Biochemist: The target is a DUF2487 domain-containing protein from Thermoactinomyces: MRLDQINQDGWKEVAAFVDTLCLPVASVRIKEKDLDIKNGKMVRYFAEELEKTLTGRLLLLPSISYTGQNPEVFKSYFHEIIKDIRQSGFNYFVIVYDGRLKALVEESYGENEQNLLFHAMELSPEATQSEMEEETRKLYEKVLELWQHQS

The starting minibinder is: MSEKELKFFKKIAEIYTENFPDGETLSQAFQPIINRAKKRYGKKEIKKLFKSLEKINPDYFKKALEELN

Here is the predicted structure of the unmutated complex.
């Protein structure tokens, strides 16, 4: 399911079966009218493919796109967002993010956060279709593994 | 069970059957939804649901029906 497409009446009827939140962190930048958007498009693409594969259990959130250039501000913001969504009543949380943020994310979170999966998107924007399909498969296999860590 | 809930289960059964032809992988993805449905609905409603879903995935839901008895 995708949050931007939800009908609230339909949501109430099925909400008990949707247990996973997916948050894309796309990392768009604009400098001197130069648009750095390719990595963000890749992040959104794979989060959307994950939702298509796991339709029913997964709610896809709108992406966080503008992350700024101050690492301390980003870490505080990211921590607050993660803290807030963990209090949503959902059981599993999947963060698909721009691999350029990997150092900042790893400074903020350890390897074994309960029911929380971070997937750094490190695939080149020039990846082949075969490489993109393999990355999609890696991502949903990690989510299947996350779901085995039981609740 | 409402018509919307039934459409939701049918859609998931179709998508997961197509995406996870391996029975073990299918069960990893789908069984938690089935378990929650069993807690929410009575045995008669669950049996009716599984018969409807059997048309989509005969192997999975024939086994699920047998396990209800």

Structural biologist: Every structure and outcome here comes from computational prediction, with nothing measured in an assay.

Biochemist: Binder Y16, in helix 1, rests on target L54 and T55 and hydrogen-bonds to their backbone. Should Y16F be considered a gain-of-binding variant?

Structural biologist: No, it is predicted to lose binding. Phenylalanine keeps only the L54 contact. The missing hydroxyl probably anchors the ring to the target's backbone, so tyrosine stays.

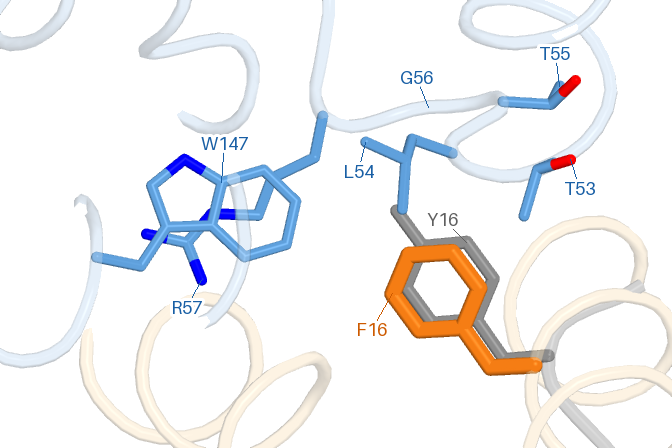
Y16F beside target L54 and T55, with the old side chain gray, the new one orange and target residues blue. In every panel, a dashed line is a polar contact in that particular model; the discussion ignores those that don't recur across predictions.

Biochemist: Binder Q28, in helix 2, touches target Q148. If Q28I were made, would binding suffer?

Structural biologist: No, predicted binding actually improves. Isoleucine contacts target L144 as well as Q148, its backbone hydrogen-bonds to R57, and binder A29 reaches target W147. A nonpolar side chain seems to suit this hydrophobic patch. This becomes the parent.

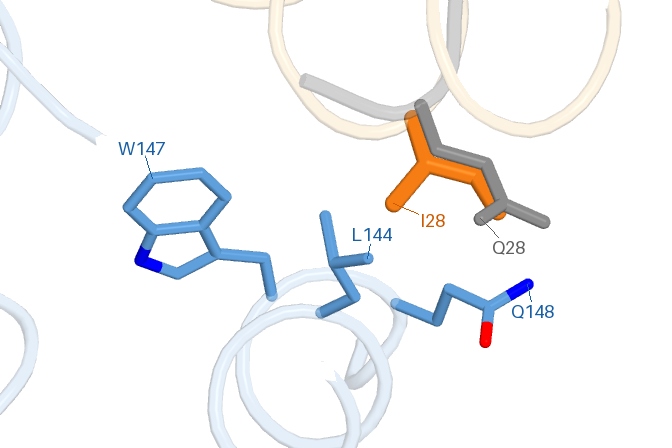
Q28I with target L144, W147 and Q148.

Biochemist: Binder K4 and E5 touch target E13, A29 meets target W147 and R57, and I33 lies against target F17 and R57. Where does K4R+E5V+A29P+I33M stand relative to the parent?

Structural biologist: Ahead in the predictions, so all four replacements carry forward. R4 forms a salt bridge with target E13, and V5 removes a negative charge beside it. P29 adds target L144 and M33 adds G56, though a few contacts elsewhere lapse. Better charge pairing and packing may both help, but no single replacement can take the credit.

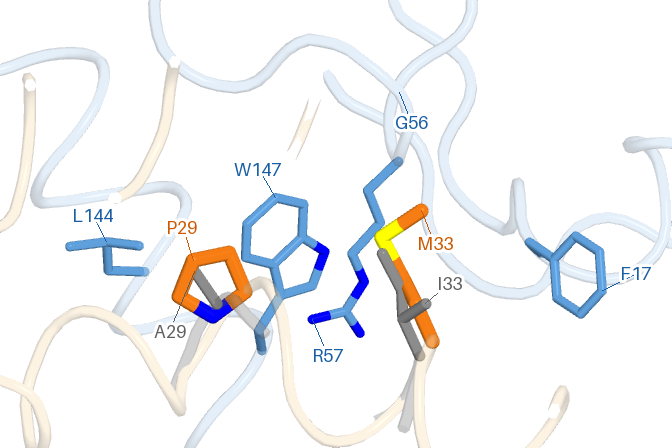
A29P and I33M with target F17, G56, R57, L144 and W147.

Biochemist: Binder K63, in helix 4, has no lasting contact with the target. Is binding diminished in K63Q?

Structural biologist: No, modelled binding is essentially undiminished. Glutamine also stays clear of the target, which probably explains the indifference. The parent keeps lysine.

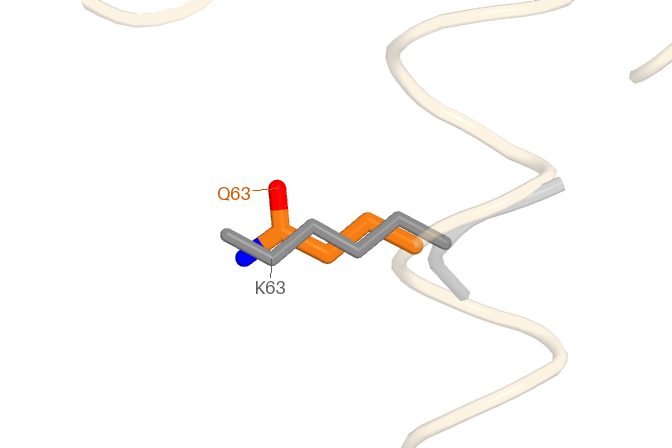
K63Q, with no target residue near enough to draw.

Biochemist: Binder F9, M33 and R40 all touch target F17, while F20, in a loop, lies against target L54 and Y140. Does F9Y+F20L+M33I+R40N count as a gain?

Structural biologist: No, it is predicted to lose a great deal of binding. Y9 retains target F17, but I33 keeps only R57, and L20 and N40 scarcely reach the target. Thinner packing at several places is the likely cause, and the variant is dropped.

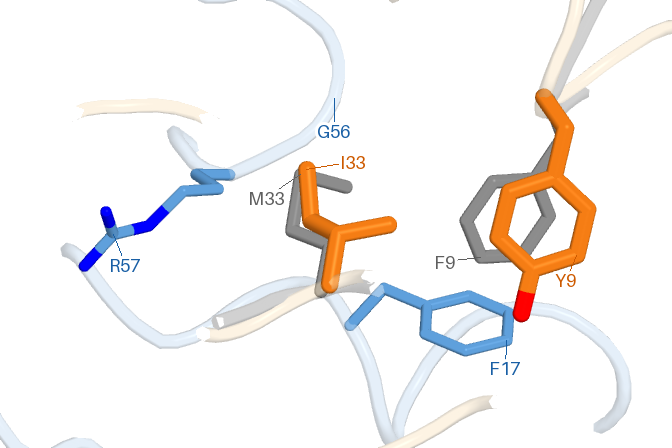
M33I and F9Y with target F17, G56 and R57.

Biochemist: Binder Y16 still hydrogen-bonds to the backbone of target L54 and T55. Would binding suffer with Y16W?

Structural biologist: Yes, the model expects it to. Tryptophan touches target L54, T55 and R57 and keeps the bond to T55, but loses the one to L54. Binder I28 also loses its backbone bond to target R57, so the bulkier ring may disturb its neighbors.

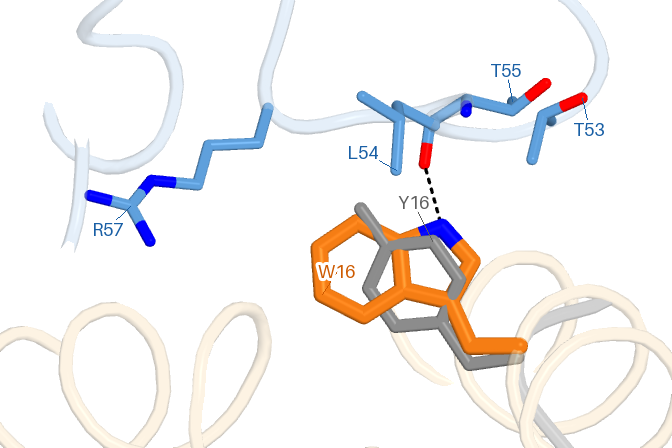
Y16W with target T53, L54, T55 and R57.

Biochemist: Binder S2 hydrogen-bonds to target E13, F8 sits against target V14, F17 and G56, R36 pairs with target D19, and Y41 grazes target F17. How does S2V+F8Y+R36F+Y41R compare with the parent?

Structural biologist: It is predicted to fall far behind, with no reliable bound arrangement. Losing the salt bridge or bringing a hydroxyl onto a nonpolar surface could be responsible, but there are no trustworthy contacts to check.

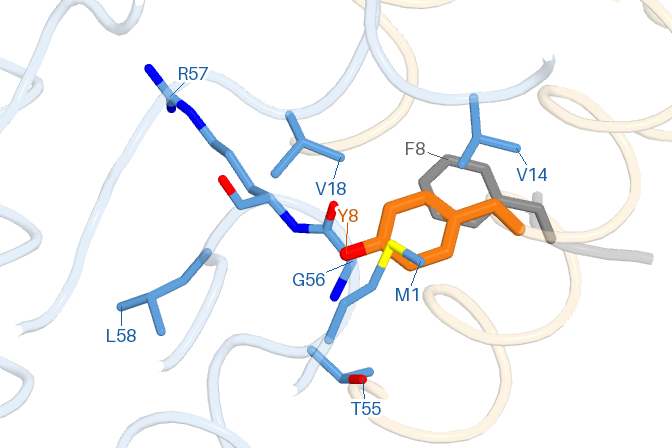
F8Y laid onto the parent's pose, with target M1, V14, V18 and G56.

Biochemist: Binder R4 and R36 form salt bridges with target E13 and D19, F8 covers target V14 and F17, and Y16 bonds to the target's backbone. Is binding diminished in R4N+F8V+Y16F+R36A?

Structural biologist: Yes, severely in the prediction, which cannot place the binder with confidence. Y16F is already unfavorable alone, and removing the positive charges and the F8 ring plausibly compounds that.

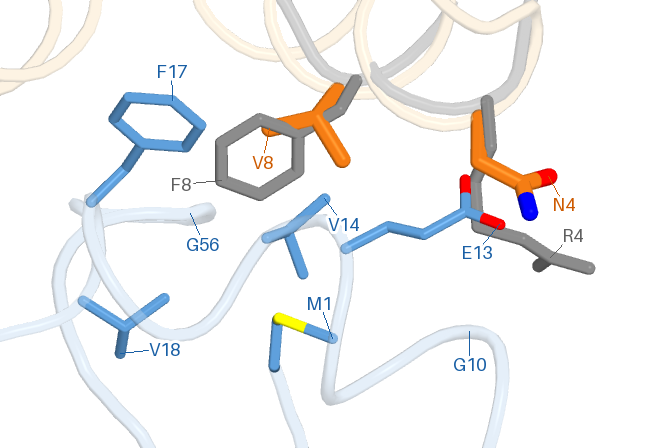
F8V and R4N overlaid on the parent's pose, with target G10, E13, V14 and F17.

Biochemist: Binder F9, M33 and R40 surround target F17, and I15 touches target T55. Should F9L+I15L+M33L+R40F be considered a gain-of-binding variant?

Structural biologist: No, computed binding falls. The leucines keep most of the old contacts, but L33 loses target G56, F40 touches only A16, and binder S2 lets go of target E13. Shape may matter here beyond hydrophobicity, though the individual effects cannot be separated.

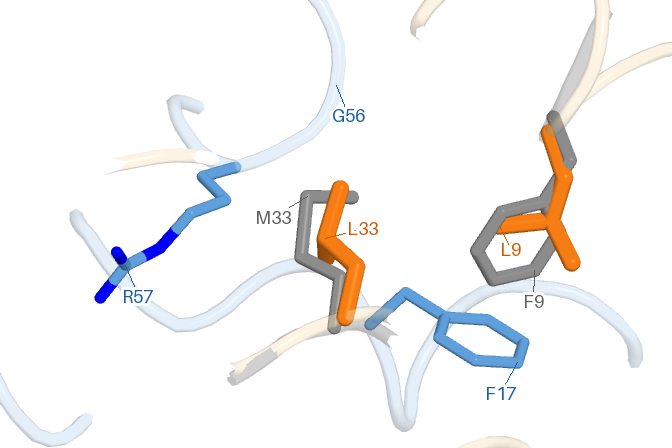
M33L and F9L with target F17, G56 and R57.

Biochemist: Binder I12, in helix 1, rests on target G56. If I12N were made, would binding suffer?

Structural biologist: No, it is expected to improve. Asparagine contacts target T55 and hydrogen-bonds to the backbone of G56. Glycine leaves its backbone accessible, which probably rewards a polar partner. Binder Y16 loses its bond to target T55 but keeps the one to L54. This is the new parent.

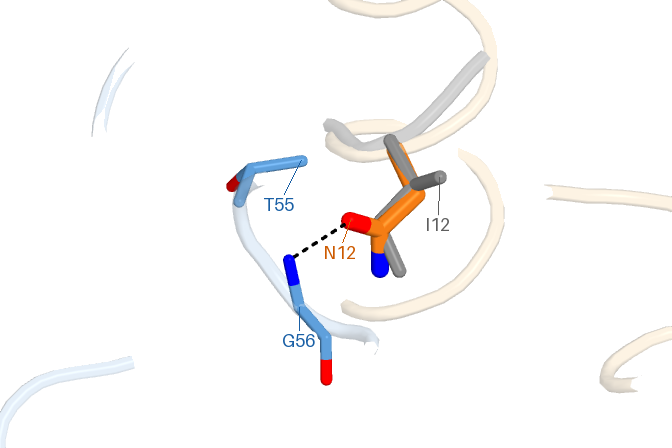
I12N with target T55 and G56.

Biochemist: Binder M33 lies against target F17 and R57. Where does M33V stand?

Structural biologist: Far behind the parent in the predictions, and no dependable complex emerges. Valine is short and branched, so it may fail to fill the space that flexible methionine occupies.

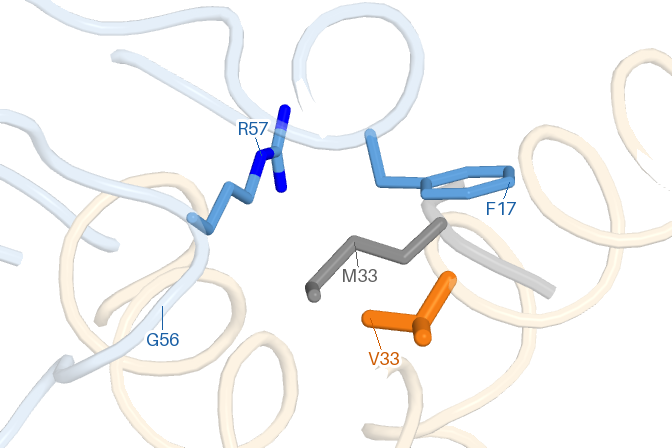
M33V placed on the parent's pose, with target F17, G56 and R57.

Biochemist: Binder Y16 now touches target L54 and T55 and bonds to the L54 backbone. Is binding diminished in Y16Q?

Structural biologist: Yes, predicted binding drops sharply. Glutamine only brushes target T53, and binder R40 loses target A16 and F17. Together with the phenylalanine and tryptophan results, this suggests the site needs both tyrosine's ring and its well-placed hydroxyl.

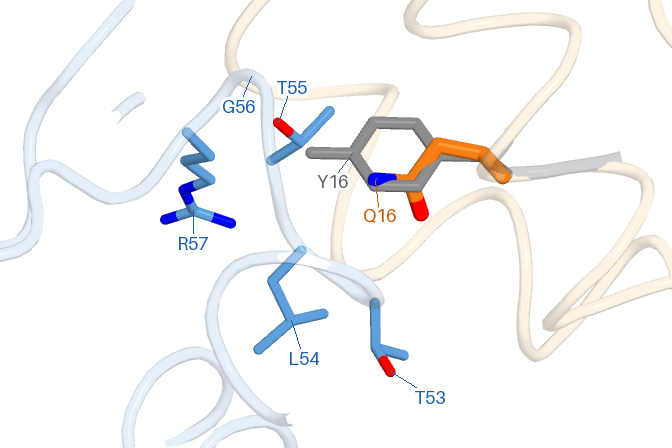
Y16Q with target T53, L54 and T55.

Biochemist: Binder F9, in helix 1, contacts target F17. Is F9I a gain-of-binding variant?

Structural biologist: No, it loses binding in the model. Isoleucine hardly reaches target F17, and binder F8 loses target V18. An aromatic ring probably spans that gap better.

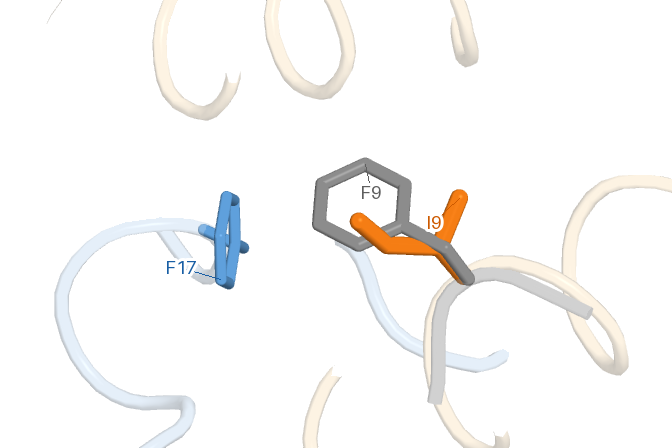
F9I with target F17.

Biochemist: Binder V5 touches target E13 and F17, while N12, Y16 and N19 bond to the backbone of target G56, L54 and T53, respectively. Would binding suffer with V5Y+N12S+Y16Q+N19Q?

Structural biologist: Yes, heavily by prediction, with no convincing placement of the binder. Y16Q alone is very unfavorable and might be sufficient, so this says little about the other replacements.

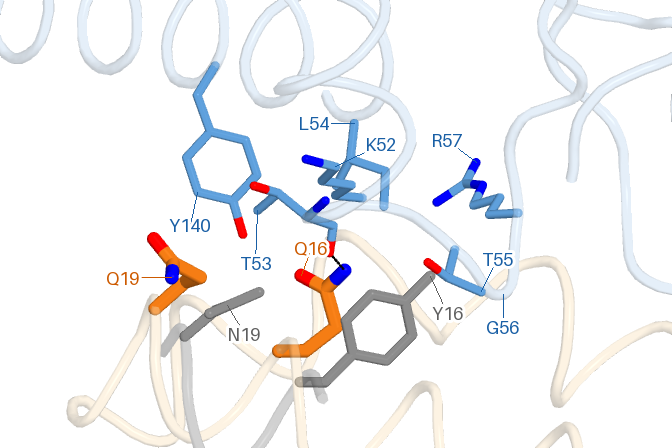
Y16Q and N19Q with target T53, L54, T55 and Y140.

Biochemist: Binder F9 and A37 touch target F17, I28 meets target L144, W147 and Q148, and P32 rests on target R57. Where does F9H+I28V+P32A+A37K stand relative to the parent?

Structural biologist: Far behind, as computed, and the binding geometry is uncertain. Smaller side chains at 28 and 32 may loosen the packing, while histidine and lysine bring polarity beside target F17. None is tested alone.

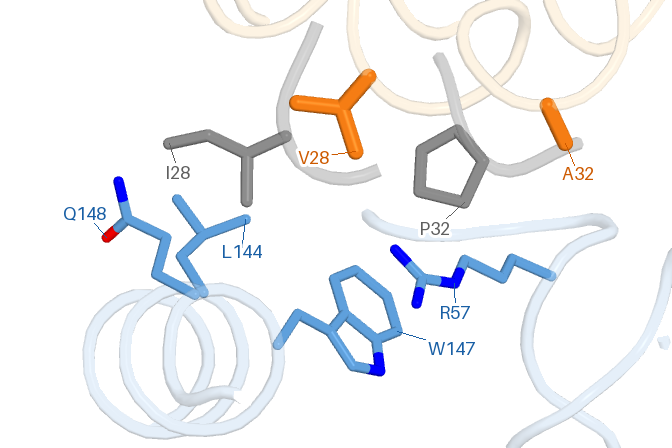
I28V and P32A superimposed on the parent's pose, with target R57, L144, W147 and Q148.

Biochemist: Binder F20 nestles against target L54, Y140 and L144. Is binding diminished in F20Q?

Structural biologist: Yes, the predicted loss is large. Glutamine makes only glancing contact with target Y140, and binder Y16, I28 and M33 lose some packing too. The ring likely fills a hydrophobic hollow and steadies the surrounding interface.

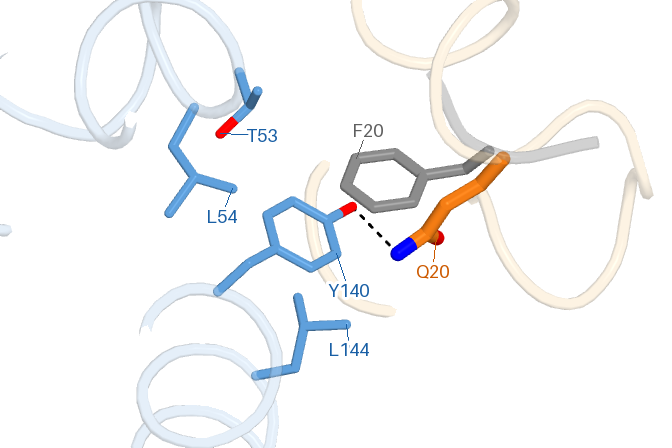
F20Q with target L54, Y140 and L144.

Biochemist: Binder N12 touches target T55 and bonds to the G56 backbone. Should N12Q be considered a gain?

Structural biologist: No, it is predicted to lose binding. Glutamine keeps that bond and touches both residues, so its own contacts don't explain the result. Binder M33 loses target F17, hinting that the extra length shifts the fit.

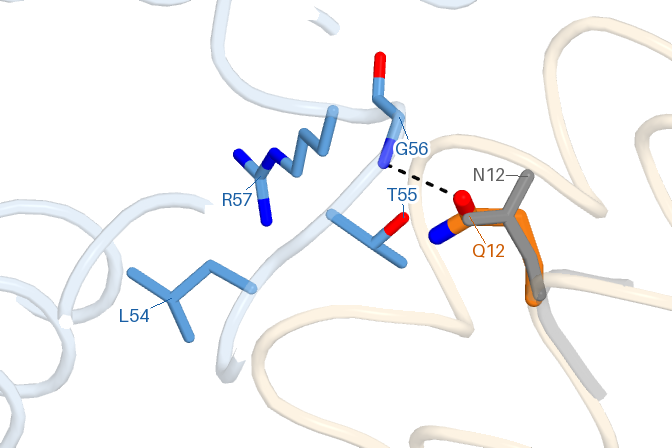
N12Q with target T55 and G56.

Biochemist: Which design is best overall?

Structural biologist: The one carrying K4R+E5V+I12N+Q28I+A29P+I33M, which has a confidently modelled interface and is predicted to bind far better than the start: MSERVLKFFKKNAEIYTENFPDGETLSIPFQPMINRAKKRYGKKEIKKLFKSLEKINPDYFKKALEELN

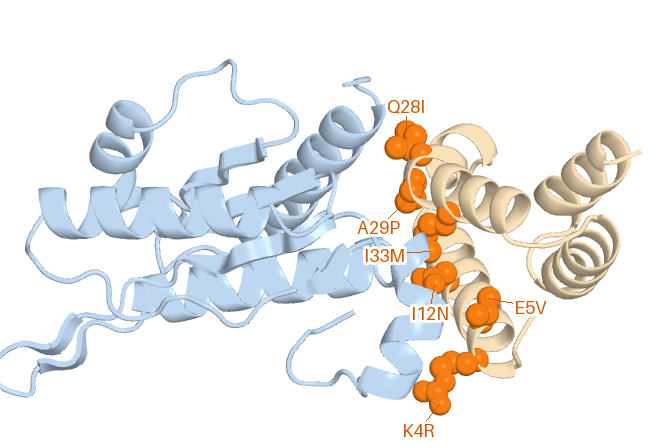
The final complex, with the target pale blue, the binder pale orange and side chains that differ from the start as orange spheres.

Biochemist: What does this target want from a binder?

Structural biologist: The predictions favor hydrogen bonds to the target's backbone from T53 to G56, flanked by close nonpolar packing. On the binder, that means tyrosine at 16 and asparagine at 12, with N19 alongside. They favor phenylalanine at 9 and methionine at 33 against target F17, phenylalanine at 20 against target L54, Y140 and L144, and isoleucine at 28 by target L144 and W147.

Binder F8, P29 and the arginines at 4 and 36, which pair with target E13 and D19, also line the interface, though they are only changed in combinations. The predictions argue against shortening the side chains at 9 and 33, making 20 polar, lengthening 12, or replacing Y16, even with another aromatic residue.